Side-chain substitutions in a nanobody against a plasmid stabilization protein

The target is a bacterial plasmid stabilization protein.

Target sequence: MYKLKYRRSARNYIARLPLKSKTAIVEKLHDLAENPDNPDLDTAVLKGRIGWRLRVGKYRIIFTRHDDVLTIEIVKVRPRGDIYKG

Starting nanobody, numbered sequentially rather than by an antibody scheme: QVQLVESGGGVVQPGRSLRLSCAASGFKFRLYDSGWYRQAPGKQRELVASISASGDTTNYADSVKGRFTISRDNSKNTMYLQMNSLKPEDTAVYYCAKIITFGGESELAYWGQGTQVTVSS

In silico complex, binder last:
């Protein structure tokens, strides 16, 4: 099982979401930590940069994975469709 | 779909015992803290007891400490509340709940339909 680490801005963003959205995201992050290659997760490698995105409802979550130390870092959470924000 | 189904409620005399069960389905029960809440008529829903995902940590409302025991069996996706020395003040609808914890904050994500416990002569 991977350890989840959060950048401060991503943690703060999730913490302020409505309960329904927060619950959906936390559930998918538990699944991601259990198996980041789970085919039921809507993941893809980012184009032109290091990292991955996970879609959960109307949100996308940017993360990096470090398989050698079994760690996933949650980098950013944004509404889907905001693909050009760094 | 997340489901939490309470059972074991009933009408009992003061000083008697009841054991409540909560059957969980539709999610990985073993990954989440869980708890029992109750709501008496005209009152706010209150925490009765909570238990960590692993079962290693429990918490109780002061009004039930020493009388109620929360437990879980993750292999059966089930949580229990053993209620001893019941008092009329324990009369309420009892709900089991899935708890979401993030950033040190815990919130009720889902709860069941409830089971009625009535303690009266």
């Amino acid at each position: 099982m991977y350890k989840l680490k959060y950048r401060r801005s991503a943690r703060n963003y999730i913490a302020r979401l409505p309960l329904k959205s927060k619950t959906a995201i936390v559930e998918k992050l538990h699944d991601l930590a259990e198996n980041p290659d789970n085919p039921d997760l809507d993941t893809a490698v980012l184009k032109g940069r290091i990292g991955w995105r996970l879609r959960v409802g109307k949100y996308r979550i940017i993360f990096t994975r470090h398989d050698d130390v079994l760690t996933i870092e949650i980098v950013k959470v944004r509404p889907r469709g905001d693909i050009y924000k760094g | 779909q997340v489901q939490l189904v309470e059972s074991g409620g009933g009408v009992v005399q003061p000083g008697r015992s009841l054991r409540l069960s909560c059957a969980a389905s539709g999610f990985k029960f073993r990954l989440y803290d869980s708890g029992w809440y109750r709501q008496a008529p005209g009152k706010q829903r209150e925490l009765v007891a909570s238990i960590s995902a692993s079962g290693d940590t429990t918490n109780y409302a002061d009004s039930v400490k020493g009388r109620f025991t929360i437990s879980r069996d993750n292999s059966k996706n089930t949580m229990y509340l053993q209620m001893n020395s019941l008092k009329p003040e324990d009369t309420a609808v009892y709900y089991c709940a899935k708890i979401i914890t993030f950033g040190g904050e815990s919130e009720l994500a889902y709860w069941g339909q409830g089971t009625q416990v009535t303690v009266s002569s």

All structures and binding effects described here are computed, and only experiments could confirm them.

Trial 1. What does Y110H, in the binder's CDR3 loop, do to the starting design?

Prediction: The variant scores about level with the start, which remains the template for the next substitution. The starting design has no reliably placed binding pose, so the contacts of its Tyr110 are unknown. The new histidine only grazes target Thr23 and Glu27, suggesting a position at the edge of the interface.

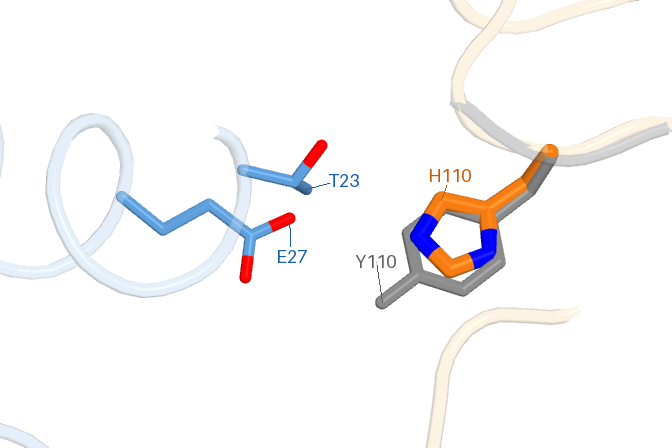
Y110H beside target Thr23 and Glu27, with the old side chain in gray, the new one in orange and target residues in blue. The close-ups each come from a single predicted structure, whose polar contacts are dashed; the discussion ignores those that don't recur across predictions.

Trial 2. How does F102M, also in CDR3, compare with the template?

Prediction: It scores below the template and is set aside. A flexible methionine replaces a rigid aromatic ring, but neither design can be placed on the target with confidence, so contacts cannot explain the drop.

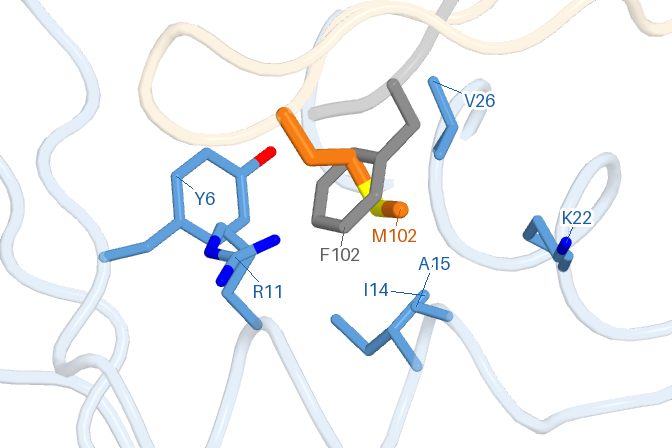
F102M with target Tyr6, Arg11, Ile14, Ala15, Lys22 and Val26.

Trial 3. What follows from R30S in the binder's CDR1 loop?

Prediction: This substitution is expected to reduce affinity and is not kept. Serine removes both the reach and the positive charge of arginine. With both poses uncertain, the loss cannot be tied to a particular contact.

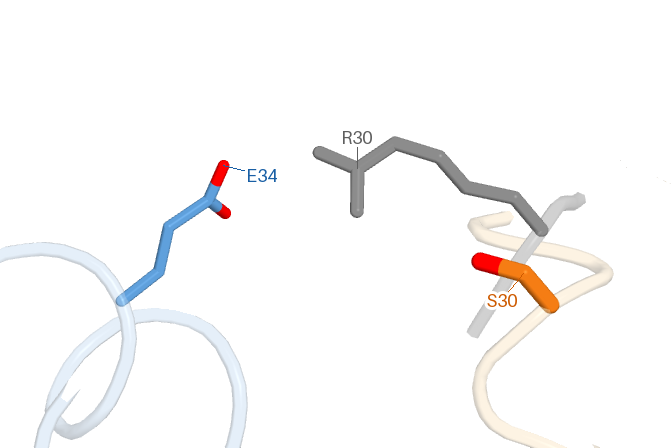
R30S shown with target Glu34.

Trial 4. How does the design respond to L31Y, one position along CDR1?

Prediction: L31Y is predicted to stabilize the complex greatly, and the variant becomes the template. Where the leucine design had no dependable pose, binder Tyr31 lies against target Glu27, His30 and Glu34. It forms hydrogen bonds to target Asp31 and Glu34, plus a backbone hydrogen bond with target His30. Tyrosine probably suits this acidic helix because it combines a broad ring for packing with a hydroxyl that can bond to carboxylates.

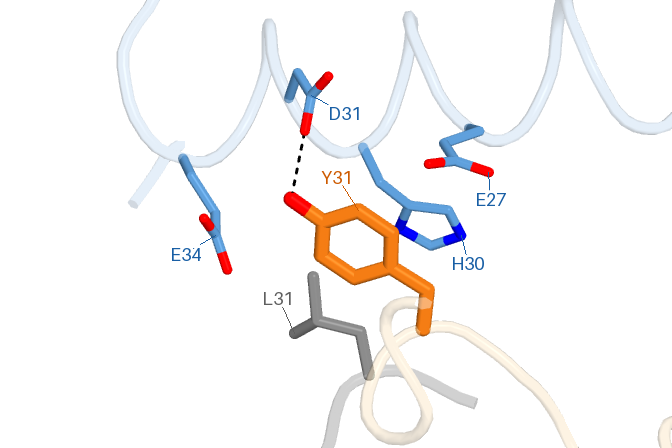
L31Y among target Glu27, His30, Asp31 and Glu34.

Trial 5. Does I100L, an exchange of isomers in CDR3, make a difference?

Prediction: The variant is expected to be a much stronger binder, and Leu100 joins Tyr31 in the template. Isoleucine rests on target Leu19, Lys22 and Thr23, whereas leucine trades Leu19 for Val26. Nearby, binder Phe102 gains packing on target Lys22, and target Arg11 gains a backbone hydrogen bond with binder Gly103 and packing from binder Glu105. Binder Glu107 leaves target Leu19. Moving the side chain's branch away from the backbone may let the whole loop settle more closely.

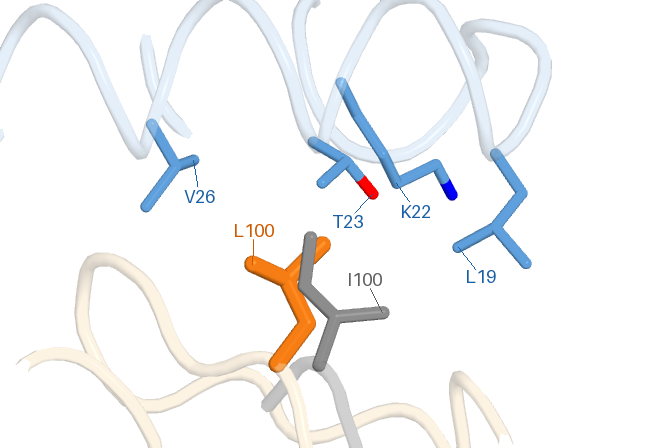
I100L with target Leu19, Lys22, Thr23 and Val26.

Trial 6. What happens when Y31H puts a different aromatic ring in CDR1?

Prediction: The variant scores far below the template, so Tyr31 stays. Histidine still packs against target His30, but loses tyrosine's packing on target Glu27 and Glu34 and all its hydrogen bonds to the helix. The smaller ring appears too short to span this site.

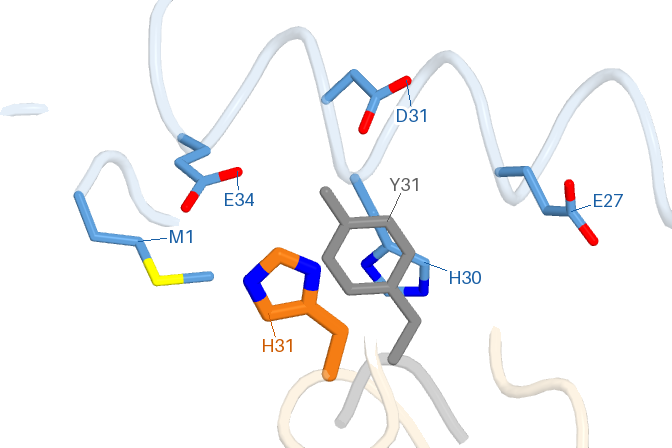
Y31H with target residues including Glu27, His30, Asp31 and Glu34.

Trial 7. How does Y31T, with its hydroxyl on a shorter side chain, fare?

Prediction: A large loss of affinity is expected, and the template is unchanged. Threonine hydrogen-bonds to target His30 and touches Glu34, but lacks tyrosine's bonds to target Asp31 and Glu34. The pose also shifts: binder Lys98 gains a salt bridge to target Glu27, while binder Lys28 loses its bridge to target Asp31 and binder Tyr32 its hydrogen bond to target Glu27. A hydroxyl seems insufficient without the ring that positions it.

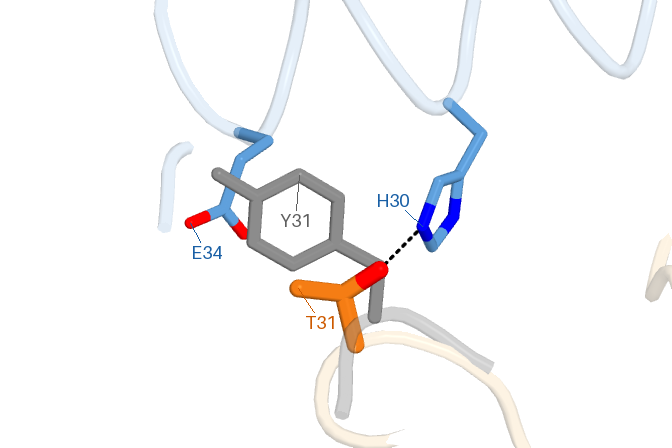
Y31T near target His30 and Glu34, with the old binder overlaid on the new pose.

Trial 8. What is the effect of Y32Q at the neighboring CDR1 position?

Prediction: Y32Q is predicted to destabilize the complex severely and is dropped. Binder Tyr32 hydrogen-bonds to target Glu27, whereas the glutamine variant has no trustworthy pose. Glutamine can also donate hydrogen bonds, so the ring's shape or rigidity may matter, though no new contacts are available to check this.

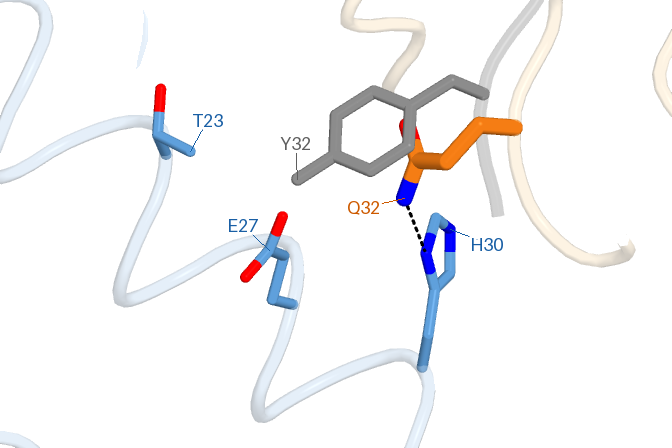
Y32Q with target Thr23, Glu27 and His30.

Trial 9. Where does R30L rank against the template?

Prediction: It scores far below, and the binder keeps Arg30. Arginine forms a salt bridge with target Glu34, while leucine makes no lasting contact. The backbone hydrogen bonds from binder Tyr31 to target His30 and from binder Gly103 to target Arg11 also disappear, despite some added packing elsewhere. A nonpolar side chain presumably has little to offer the target's carboxylate.

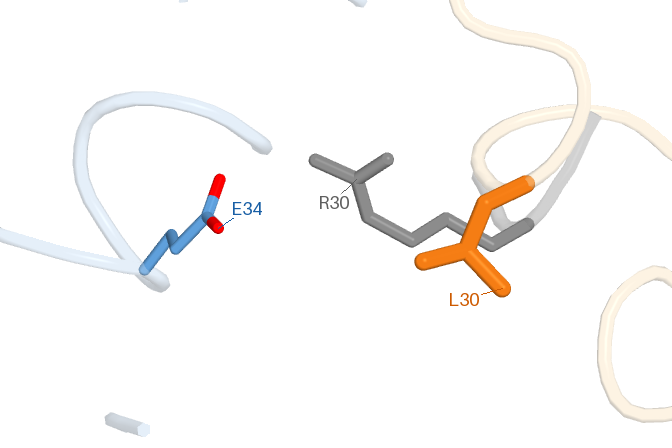
R30L shown with target Glu34.

Trial 10. What does F102M do now that the template carries Tyr31 and Leu100?

Prediction: The variant is expected to be a much weaker binder, so Phe102 is retained. Phenylalanine nestles among target Tyr6, Arg11, Ile14, Ala15, Lys22 and Val26, and methionine reaches all but Lys22. Target Arg11 also loses its backbone hydrogen bond with binder Gly103 and its packing with binder Glu105. The flat ring probably fills this largely nonpolar site and braces the loop better than a flexible chain.

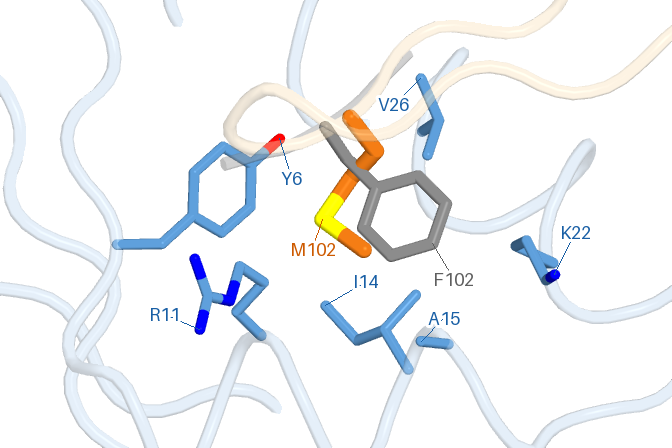
F102M amid target Tyr6, Arg11, Ile14, Ala15, Lys22 and Val26.

Trial 11. How does R30Y affect the complex?

Prediction: It is predicted to destabilize the complex and is not adopted. Tyrosine replaces the salt bridge to target Glu34 with a hydrogen bond and packing. Although some packing is gained elsewhere, binder Tyr31 loses its backbone hydrogen bond to target His30, and binder Tyr32 its bond to target Glu27. The bulky side chain may engage the glutamate at its neighbors' expense.

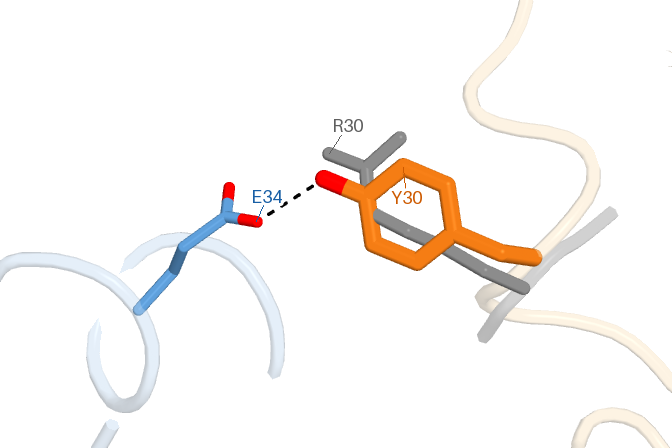
R30Y beside target Glu34.

Trial 12. What comes of introducing proline into CDR3 with A109P?

Prediction: Little change in affinity is expected, and the template keeps Ala109. Alanine just brushes target Leu19, and proline has no persistent partner. Binder Tyr31 gains packing on target Asp31, as does binder Glu107 on target Leu19, without clear benefit. The side chain here seems to contribute little.

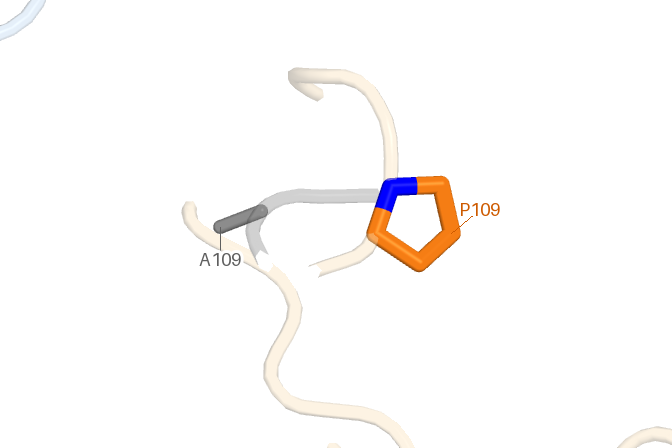
A109P with the old binder overlaid on the new pose and no target residue near enough to draw.

Trial 13. How does the larger side chain of L100F perform?

Prediction: L100F is expected to reduce affinity sharply, so leucine stays. Phenylalanine keeps the contacts with target Lys22, Thr23 and Val26 and adds Leu19. However, binder Phe102 comes away from target Lys22, and binder Tyr31 and Gly103 lose their backbone hydrogen bonds to the target. Extra bulk may prop the surfaces apart even as it adds local contact.

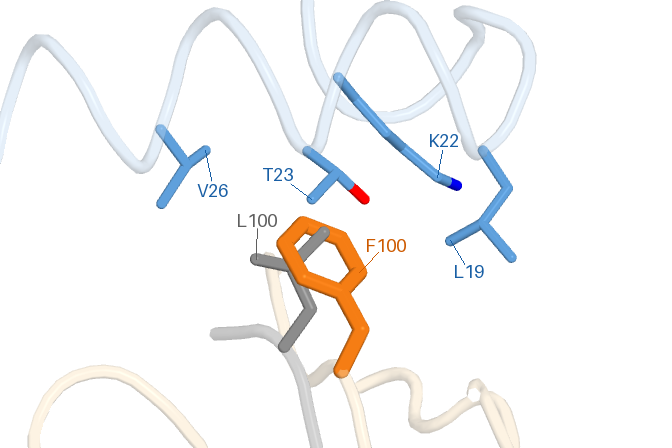
L100F against target Leu19, Lys22, Thr23 and Val26.

Trial 14. What results when E105Y replaces a CDR3 acid with an aromatic residue?

Prediction: E105Y is expected to enhance affinity and is carried into the template. Glutamate packs against target Arg11 and forms a salt bridge with it. Tyrosine gives up the bridge but keeps the packing, extends to target Ala15 and hydrogen-bonds to target Lys22. This wider coverage apparently outweighs both the lost charge pair and the packing lost by binder Leu100 on target Thr23 and binder Glu107 on target Lys22.

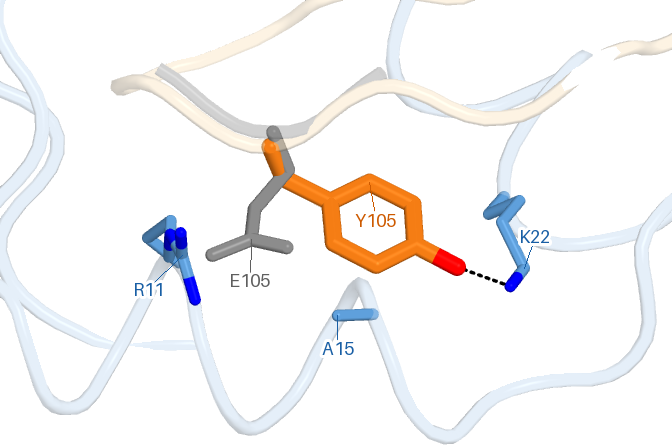
E105Y with target Arg11, Ala15 and Lys22.

Trial 15. How does R30H compare with this template?

Prediction: The two score about the same, and binder Arg30 remains. A hydrogen bond to target Glu34 takes the place of the salt bridge, with no contacts changing elsewhere. Taken with the leucine and tyrosine variants, this suggests that a polar link to the glutamate suffices if the neighboring bonds survive.

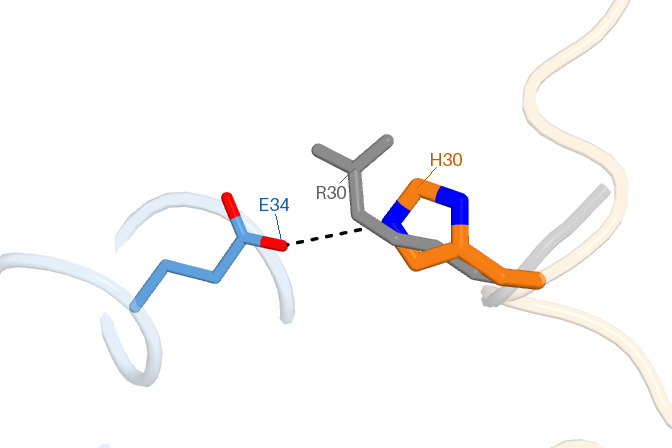
R30H next to target Glu34.

Trial 16. What does the ring and hydroxyl of L100Y bring?

Prediction: This variant scores far below the template and is discarded. Leucine here contacts target Lys22 and Val26. Tyrosine lies on target Leu19 and Lys22 and hydrogen-bonds to Thr23, but it leaves Val26, and binder Tyr105 loses its bond to target Lys22. As with phenylalanine, an aromatic ring seems to fit poorly at this position.

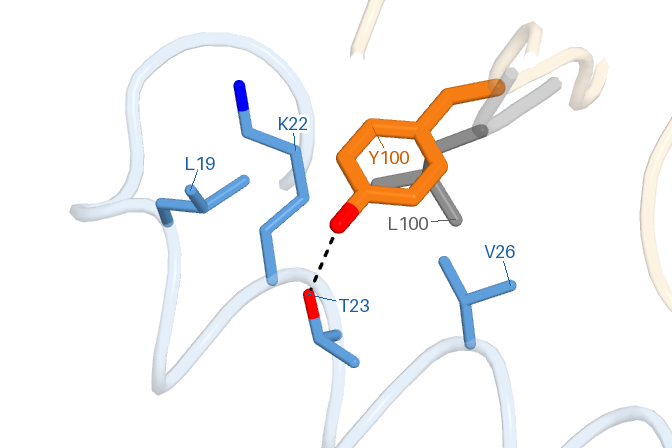
L100Y among target Leu19, Lys22, Thr23 and Val26.

Trial 17. Does adding a methyl group to CDR3 through G103A matter?

Prediction: The complex is predicted to be about equally stable, and Gly103 stays in the template. Alanine preserves the backbone hydrogen bond to target Arg11 and adds packing on target Tyr6 and Arg11, while binder Tyr32 picks up target Thr23. These additions bring no clear gain, so the shared backbone bond may be what counts.

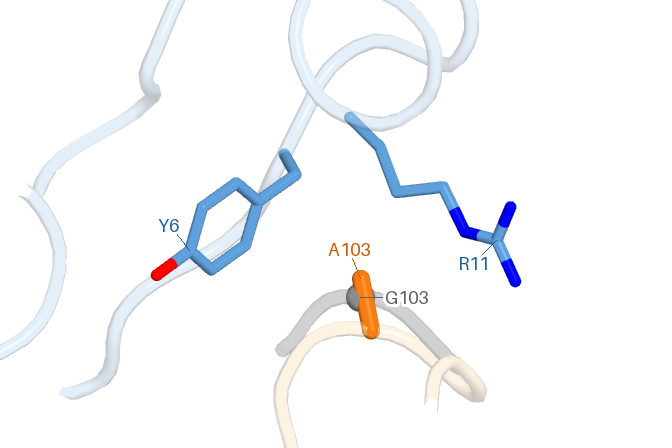
G103A beside target Tyr6 and Arg11.

Trial 18. What is the outcome of Y31S in CDR1?

Prediction: A far weaker binder is expected, and Tyr31 is kept. Serine retains only the packing on target His30, with none of tyrosine's hydrogen bonds. Binder Leu100 regains target Thr23, but binder Tyr105 loses its bond to target Lys22. Like threonine, serine probably holds its hydroxyl too close to the backbone to reach the acidic side chains.

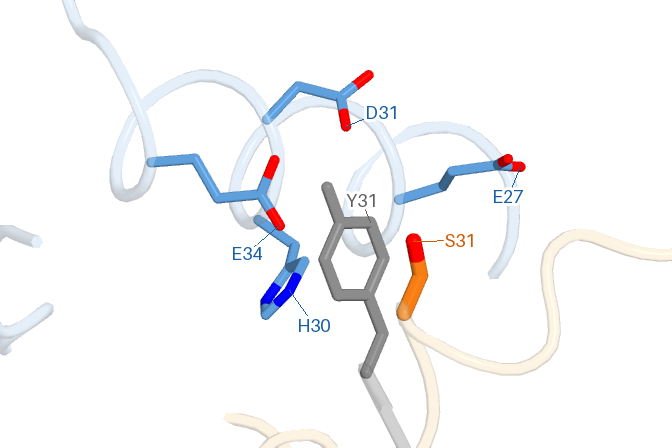
Y31S with target Glu27, His30, Asp31 and Glu34.

The best design of the series is L31Y+I100L+E105Y, which scores far above the start and has a confidently modelled interface.

Final sequence: QVQLVESGGGVVQPGRSLRLSCAASGFKFRYYDSGWYRQAPGKQRELVASISASGDTTNYADSVKGRFTISRDNSKNTMYLQMNSLKPEDTAVYYCAKILTFGGYSELAYWGQGTQVTVSS

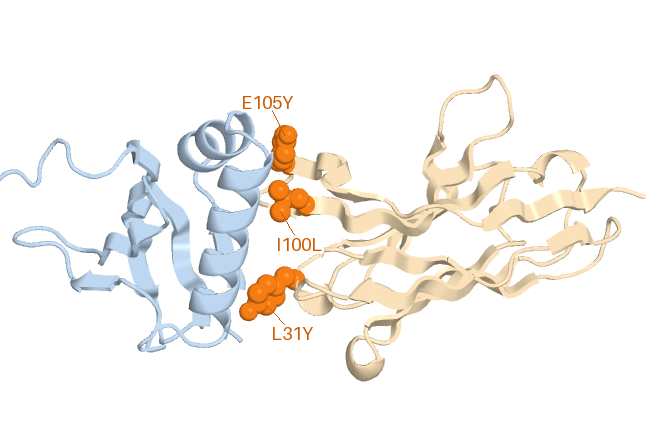
The whole final complex, with the target in pale blue, the binder in pale orange and side chains that differ from the start as orange spheres.

Along the target's acidic helix, the predictions favor hydrogen-bond donors and positive charges in CDR1. Binder position 31 does best with tyrosine, which packs along the helix and bonds to target Asp31 and Glu34. Binder Tyr32 engages target Glu27, and binder Lys28 pairs with target Asp31, although that lysine is never varied. At binder position 30, arginine or histidine serves as a partner for target Glu34.

In CDR3, the predictions favor a close fit of shape: leucine at binder position 100 against target Lys22 and Val26, phenylalanine at 102 in the site around target Tyr6, Ile14 and Val26, and tyrosine at 105 spanning target Arg11, Ala15 and Lys22. Glycine or alanine at binder position 103 keeps the backbone bond to target Arg11, and binder Glu107, also never varied, adds a salt bridge to target Lys22. Binder positions 109 and 110 tolerate the substitutions tried.

The binder changes that the predictions disfavor are smaller side chains at 31, glutamine at 32, serine, leucine or tyrosine at 30, isoleucine or aromatic rings at 100, and methionine at 102. An added contact is best judged together with whatever the rest of the interface gives up for it.